Client: The target is a DUF5615 family PIN-like protein from Sphingomonadales.

Target sequence: MRFLLDVHVGASVASALLRQNHDVLSAIDGHADWTDVALLDLAVRENRVLITEDRDFSDLIYRDASEAPPGVIYIRCGPADLPTMADRLILVLANTNVVGHMVVIQRTSVRHRSLPGKKANDA

Starting antibody Fv, numbered sequentially along each chain: VH: QVQLVESGPGLVQPSQSLSITCTVSGFSLSDNGIHWVRQSPGKGLEWLGVISSRGKTNYNAAFISRLSITKDNSKSQVFFKMNSLQPNDTAVYYCDRVEYKRPYYGYWGQGTLVTVSA VL: DVLMTQSPLSLPVSLGDQASISCRSSQTLEDFDGDHVLEWYLQKPGQSPKLLIYKESNRAYGVPDRFSGSGSGTDFTLKISRVEAEDLGVYYCFQYQDKPHTFGGGTKLEIK

Folding the sequences together gives this model.
């Protein structure tokens, strides 16, 4: 699967995804000063699932009506939970269809919503 | 200083088209989308649609057959067009900046009254 | 469409009173990340609507702390702890959980 990681998403997440043979683009590598709009557009243009800790992307997609990428993973955790979230992300990817969805990953729960114009699992 | 200003025709004859320009300053249309809302005595406040920062549009289904929103980022202008106006389309028309980054400010234009003669 | 029902339609108060305005939605406004996508606006005569509260309980920039929002699911409340003259006008709730985005019918806050 192809991913774009926001600048705040740590190296442990990137490494975990690479070990699972995913195509990973991190915003740290040449896109660190890009706006949320520009990063979202990059995820759409390159057909990448966006991984972020920034809740602003929700309203950018659902309120601004920006075109949605193939998926969005929003990691929502406290600072103490960050080191463990890489393993949790891998479990979520194994057990949850993220394509066509915005998926919120917290320490103890996973929630999701269909992205606009994406009907991956809708009858 | 963020500002939005609607400019419209004031009076429109029945069955004619309405064109309103929203001119923005203090932010870039490449960074924020623009909502369109109208307010009438009969229907209150109605969300009409949005043009995103990237130029994608989404319209209220009740208006989709006669509504077109476009923009020119270099002129800082958003263009609202609605066809086939009837007297019940008489309303104040607003543009507002889409807020997505906290904290929200809630920037709206002053609105422009459009009257469709009976 | 998500129906937004406000009550009361008119709320007469004395200056300095607490005021409480209700909004009920026909479906949950809790989105997937636990936020409620519900806003409160004040419109004074001859003016555009002014944002007071976003995401159910967050005050917009520059809004005084006498305004507070609360609620969950389908039931939401705006409270004004001490009404001032500049708080008079019509209050609207607004949702963007589903399209079309919809406003409530309004609550007029007015002097007794």
């Amino acid at each position: 699967m192809r991913f774009l990681l926001d600048v705040h998403v740590g190296a442990s997440v990137a490494s975990a995804l690479l070990r699972q043979n995913h195509d990973v683009l991190s915003a740290i590598d040449g896109h660190a000063d890009w706006t949320d709009v520009a990063l979202l557009d990059l995820a759409v243009r390159e057909n990448r699932v966006l991984i972020t800790e920034d809740r602003d992307f929700s309203d950018l997609i659902y309120r601004d009506a920006s075109e949605a990428p193939p998926g969005v993973i929003y990691i929502r955790c406290g600072p103490a939970d960050l080191p463990t979230m890489a393993d949790r992300l891998i479990l979520v990817l194994a057990n949850t269809n993220v394509v066509g969805h915005m998926v919120v990953i917290q320490r103890t729960s996973v929630r999701h919503r269909s992205l606009p114009g994406k009907k991956a699992n809708d009858a | 200083q963020v500002q939005l200003v609607e400019s419209g025709p004031g009076l429109v004859q029945p069955s004619q088209s309405l064109s309103i320009t929203c001119t923005v300053s203090g932010f870039s249309l490449s960074d924020n989308g623009i909502h369109w809302v109208r307010q009438s005595p009969g229907k209150g406040l109605e969300w009409l649609g949005v043009i995103s920062s990237r130029g994608k549009t989404n319209y209220n289904a009740a208006f989709i057959s006669r509504l077109s929103i476009t923009k020119d980022n270099s002129k800082s202008q958003v263009f609202f067009k609605m066809n086939s106006l009837q007297p019940n389309d008489t309303a104040v028309y607003y543009c507002d900046r889409v807020e997505y980054k906290r904290p929200y400010y809630g920037y709206w234009g002053q609105g422009t009254l459009v009257t469709v003669s009976a | 469409d998500v129906l937004m029902t406000q009550s009361p339609l008119s709320l007469p108060v004395s200056l300095g009173d607490q005021a409480s305005i209700s909004c009920r939605s026909s479906q949950t406004l809790e989105d997937f990340d636990g936020d409620h996508v519900l806003e409160w606006y004040l419109q004074k005569p001859g003016q555009s609507p002014k944002l007071l509260i976003y995401k159910e309980s967050n005050r917009a920039y520059g809004v005084p702390d006498r305004f507070s929002g609360s609620g969950s699911g389908t039931d939401f409340t705006l409270k004004i702890s001490r009404v001032e003259a500049e708080d008079l006008g019509v209050y609207y709730c607004f949702q963007y959980q589903d399209k079309p985005h919809t406003f409530g019918g309004g609550t007029k806050l007015e002097i007794k």

Consultant: All the structures and binding effects we discuss are computed predictions, not measurements.

Client: What happens with glutamate in place of light-chain Gln97, which makes a backbone hydrogen bond to target Arg113?

Consultant: Predicted binding is weaker. The variant has no reliably modelled position on the target, so contacts cannot explain the result. The starting design remains the reference.

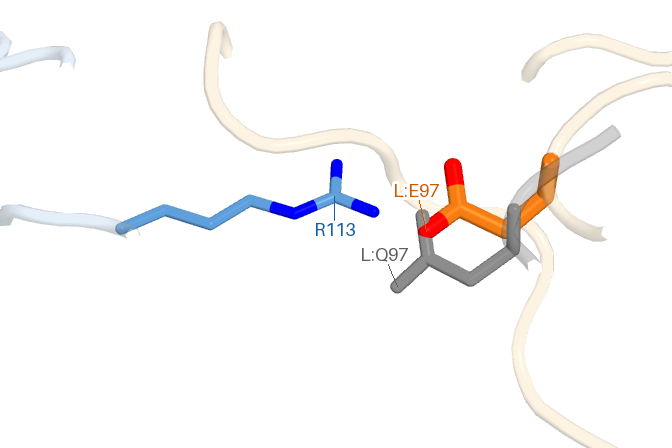
Glutamate in place of light-chain Gln97, with target Arg113; in close-ups the old side chain is gray, the new one orange and target residues blue. Each close-up shows one of several predicted models, with close polar atoms joined by dashes; the text goes by what most predictions agree on, which may be fewer bonds.

Client: Light-chain Asp33, in CDR-L1, lies against target Tyr74 and forms a backbone hydrogen bond to Arg76. How does leucine fare there?

Consultant: Predicted binding is stronger, and this becomes the reference. Leucine keeps both interactions, reaches target Val104 and adds a backbone hydrogen bond to Arg55, although some heavy-chain contacts disappear. The greasy surface of target Tyr74 and Val104 probably suits a hydrocarbon better than a carboxylate, which is costly to strip of water.

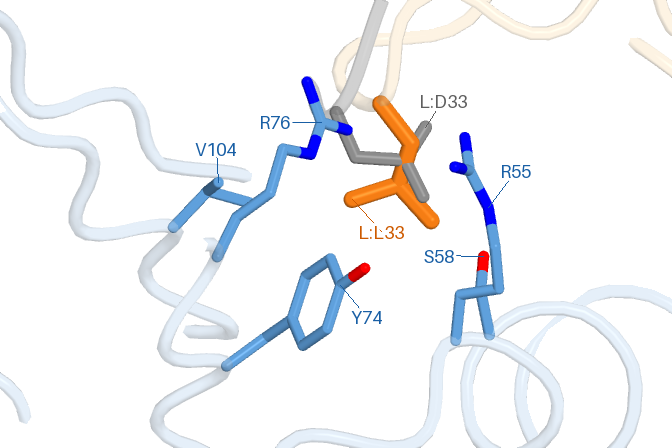
Leucine in place of light-chain Asp33, with target Arg55, Ser58, Tyr74, Arg76 and Val104.

Client: What about tyrosine in place of light-chain Glu39, which forms a salt bridge with target Arg63?

Consultant: Predicted binding is essentially unchanged, so glutamate stays. Tyrosine hydrogen-bonds to the same arginine, while heavy-chain contacts around target Asp64 rearrange. A neutral polar group with enough reach can apparently stand in for the charge.

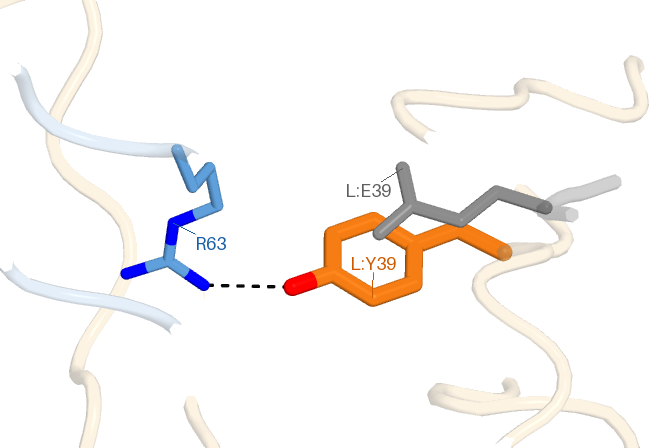
Tyrosine in place of light-chain Glu39, with target Arg63.

Client: In CDR-H3, heavy-chain Tyr104 hydrogen-bonds to target Asp59. What does arginine do in its place?

Consultant: It gives a better predicted binder and is carried forward as the reference. Arginine forms salt bridges with target Asp56 and Asp59, an attraction that likely outweighs having the positive target Arg63 nearby. Target Asp64 also changes partners, leaving heavy-chain Gly33, Ser52 and Ser53 and gaining contacts with His35, Val50 and Tyr100.

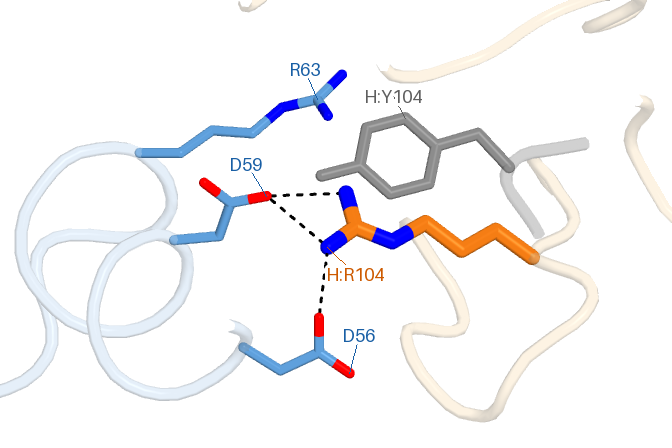
Arginine in place of heavy-chain Tyr104, with target Asp56, Asp59 and Arg63.

Client: Heavy-chain Tyr100 now rests against target Asp59, Leu60, Arg63 and Asp64, hydrogen-bonding to the last. Suppose leucine takes its place?

Consultant: Predicted binding holds about level, and the reference keeps tyrosine. Leucine retains only the contacts with target Asp59 and Leu60. That suggests covering this patch is enough, and that the ring and its hydrogen bond add little overall.

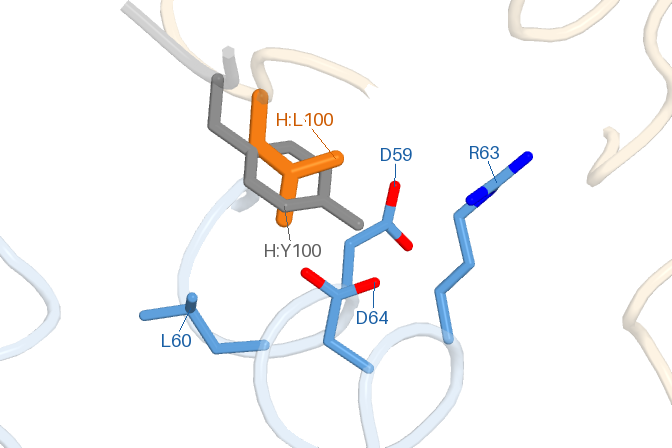
Leucine in place of heavy-chain Tyr100, with target Asp59, Leu60, Arg63 and Asp64.

Client: Light-chain Phe32 nestles against target Met102, Val104, Arg111, His112 and Arg113, with a backbone hydrogen bond to Arg111. How does methionine compare?

Consultant: The two perform alike in silico, so phenylalanine stays. Methionine loses target Met102 but preserves the rest, including the backbone bond, and light-chain Leu33 regains contact with target Val104. A flexible nonpolar side chain seems able to fill this site without being aromatic.

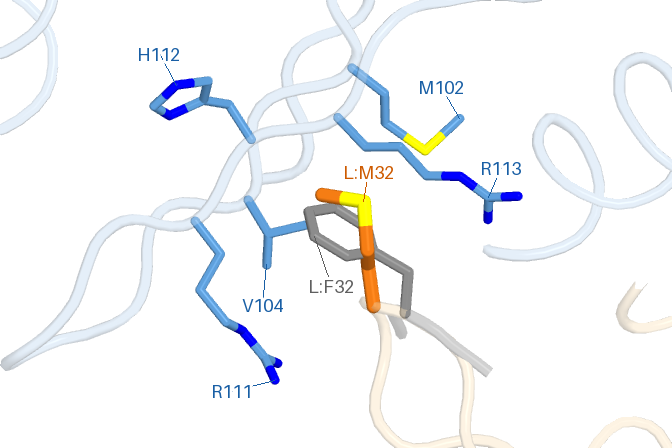
Methionine in place of light-chain Phe32, with target Met102, Val104, Arg111, His112 and Arg113.

Client: And alanine in place of heavy-chain Ser53, which in the reference only grazes target Val37 and Ser66?

Consultant: There is no appreciable change in predicted binding, and serine is retained. Alanine still brushes target Val37. The serine no longer hydrogen-bonds to target Asp64 as it does in the starting design, so its hydroxyl probably has little to contribute.

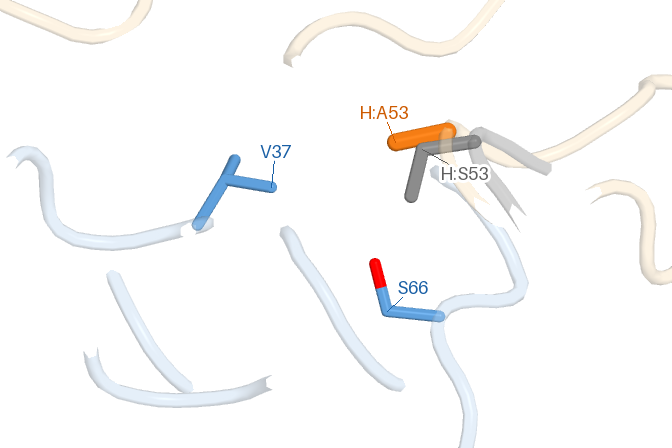
Alanine in place of heavy-chain Ser53, with target Val37 and Ser66.

Client: Light-chain Leu33 sits against target Arg55 and Tyr74 and has its backbone hydrogen bond to Arg76. What comes of isoleucine there?

Consultant: Predicted binding is much weaker, so leucine stays. Isoleucine still meets target Arg55 and Tyr74, but the backbone bond is gone, the antibody sits differently, and heavy-chain Arg104 loses its salt bridge to target Asp56. Unlike leucine and aspartate, isoleucine branches right beside the backbone, which may stop the loop from seating properly. Being hydrophobic is apparently not enough.

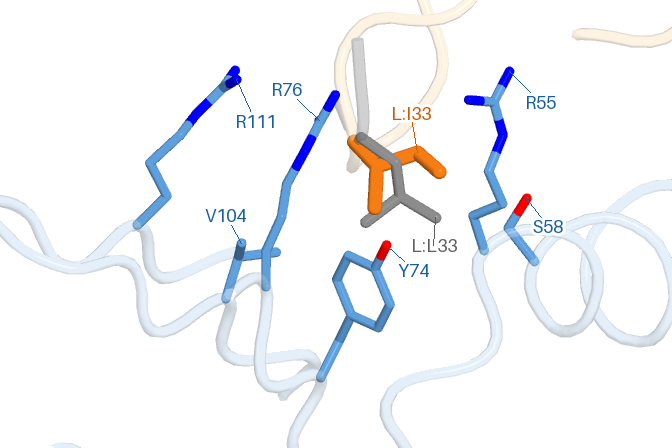
Isoleucine in place of light-chain Leu33, with target Arg55, Ser58, Tyr74, Arg76, Val104 and Arg111.

Client: Returning to light-chain Glu39 and its salt bridge with target Arg63, what is the effect of leucine?

Consultant: It makes a far poorer predicted binder, and the reference stands. Leucine has no lasting contact with the target. Elsewhere some salt bridges form and others break, including that between light-chain Lys55 and target Asp59. Glutamate and tyrosine both offer target Arg63 an oxygen to bond with, and leaving it without one is the likely cost.

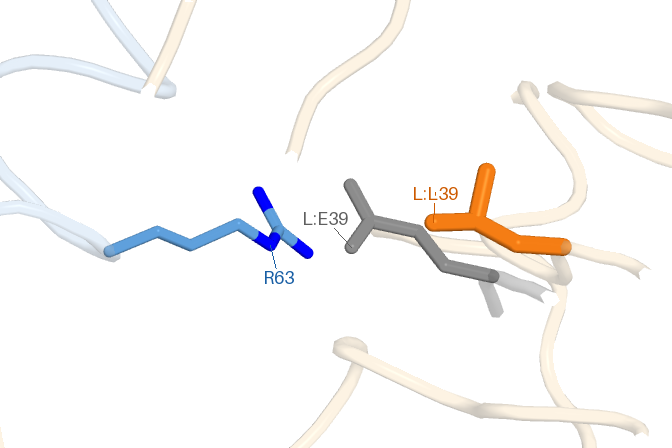
Leucine in place of light-chain Glu39, with target Arg63.

Client: What about tyrosine in place of light-chain Phe32, whose ring lies along target Met102, Val104 and Arg111 to Arg113?

Consultant: That replacement underperforms in silico and is not kept. Tyrosine still touches target Met102 and Arg113, but leaves Val104, Arg111 and His112 for Ser58, Tyr62, Leu115 and Pro116. Its backbone hydrogen bond switches from target Arg111 to Tyr62. The added hydroxyl may be too polar or bulky for the spot that phenylalanine and methionine share.

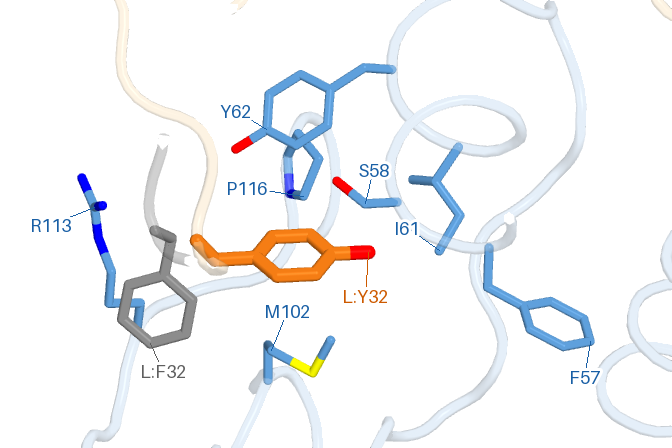
Tyrosine in place of light-chain Phe32, with target Phe57, Ser58, Ile61, Tyr62, Met102, Arg113 and Pro116.

Client: And tryptophan in place of light-chain Phe32, starting from those same contacts and the backbone bond to target Arg111?

Consultant: Predicted binding is greatly reduced, so phenylalanine remains. Tryptophan lies against target Ser58, Tyr62, Met102 and Arg113, without the Val104 contact or the backbone bond, and the antibody is repositioned. Taken with tyrosine, this suggests that rings larger than phenylalanine's do not fit the original site.

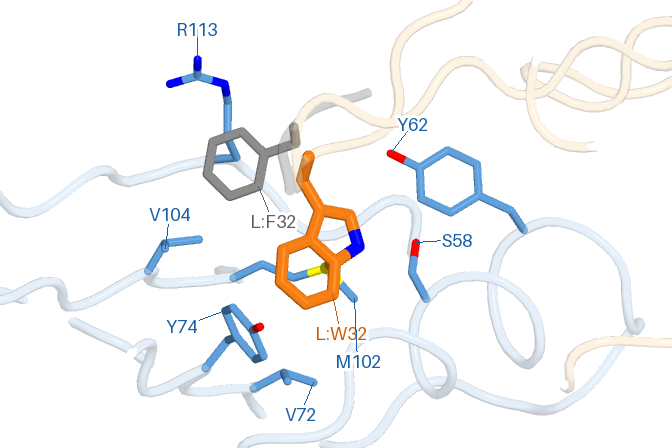
Tryptophan in place of light-chain Phe32, with target Ser58, Tyr62, Val72, Tyr74, Met102, Val104 and Arg113.

Client: How does aspartate do in place of light-chain Glu39, the salt-bridge partner of target Arg63?

Consultant: It underperforms badly in silico, and glutamate stays. The salt bridge survives, but the antibody moves, and light-chain Phe32 loses its hold on target Val104 and its backbone bond to Arg111. The shorter side chain plausibly reaches the arginine only at the expense of other contacts. Across the replacements here, both reach and a polar tip seem necessary.

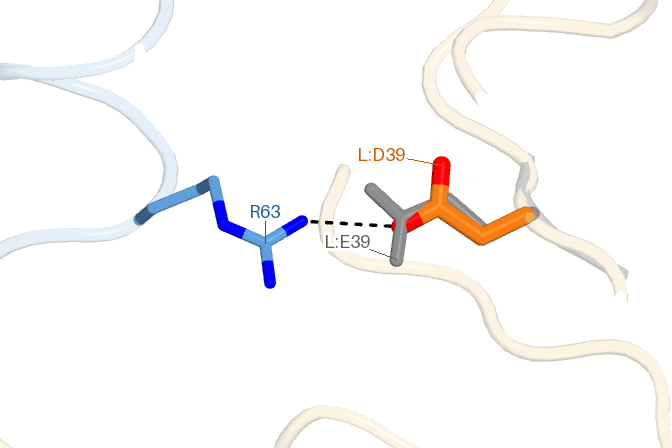
Aspartate in place of light-chain Glu39, with target Arg63 and the old binder laid onto the new pose.

Client: Heavy-chain His35, in CDR-H1, leans on target Arg63 and hydrogen-bonds to Asp64. What happens with glutamine?

Consultant: Predicted binding is reduced, and histidine is kept. Glutamine makes only glancing contact with target Arg63 and no bond to Asp64, which also loses heavy-chain Val50. The rigid histidine ring may present its hydrogen-bond donor more precisely than a flexible amide can.

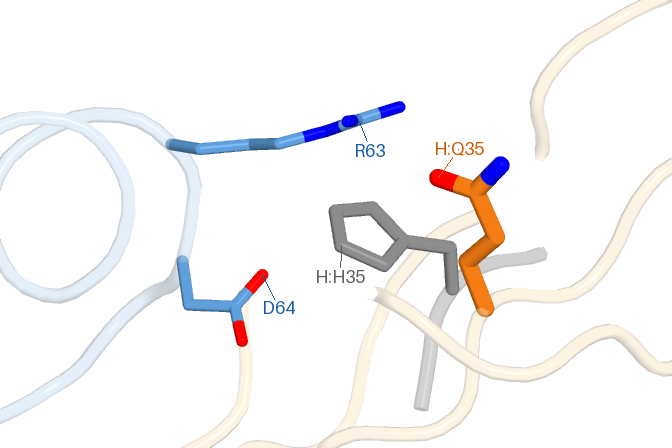
Glutamine in place of heavy-chain His35, with target Arg63 and Asp64.

Client: What about asparagine in place of heavy-chain Asp31, which just skims target Val37?

Consultant: Predicted binding is about the same, and the reference is unaltered. Asparagine makes the same faint contact, so the charge at this peripheral position seems to matter little.

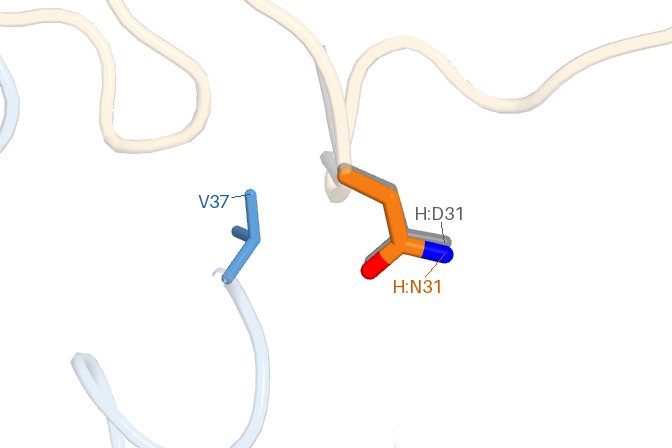
Asparagine in place of heavy-chain Asp31, with target Val37.

Client: Which design comes out best overall?

Consultant: The one with leucine in place of light-chain Asp33 and arginine in place of heavy-chain Tyr104. Its predicted binding is far stronger than the starting design's, and its interface is modelled with confidence.

Final sequence: VH: QVQLVESGPGLVQPSQSLSITCTVSGFSLSDNGIHWVRQSPGKGLEWLGVISSRGKTNYNAAFISRLSITKDNSKSQVFFKMNSLQPNDTAVYYCDRVEYKRPRYGYWGQGTLVTVSA VL: DVLMTQSPLSLPVSLGDQASISCRSSQTLEDFLGDHVLEWYLQKPGQSPKLLIYKESNRAYGVPDRFSGSGSGTDFTLKISRVEAEDLGVYYCFQYQDKPHTFGGGTKLEIK

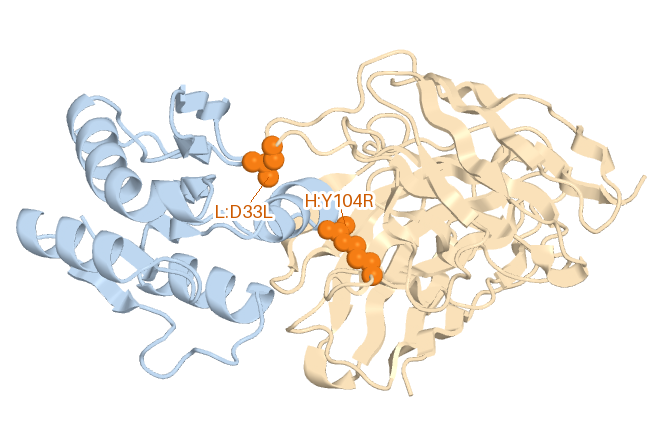
The whole final complex, with the target pale blue, the binder pale orange and side chains that differ from the start as orange spheres.

Client: So what does this target want from a binder?

Consultant: The predictions favor matched charges along the target helix from Arg55 to Asp64, and well-fitted nonpolar side chains on the neighboring strands.

At the helix, they favor arginine at heavy-chain 104 for target Asp56 and Asp59, and histidine at heavy-chain 35 for target Arg63 and Asp64. Light-chain 39 needs a long, polar-tipped partner for target Arg63, either glutamate or, judging from an earlier reference, tyrosine. Heavy-chain 100 can cover target Asp59 and Leu60 with tyrosine or leucine. Light-chain Asp35 and Lys55 and heavy-chain Arg54 and Arg102 add salt bridges, though no round tests them directly.

At the strands, the predictions favor leucine at light-chain 33 against target Tyr74, and phenylalanine or methionine at light-chain 32 against target Val104 and Arg111 to Arg113, with the backbone hydrogen bonds intact. Heavy-chain 31 and 53 tolerate the small changes tried.

They argue against larger rings at light-chain 32, isoleucine or aspartate at 33, a short or nonpolar side chain at 39 and glutamate at 97, and against glutamine at heavy-chain 35.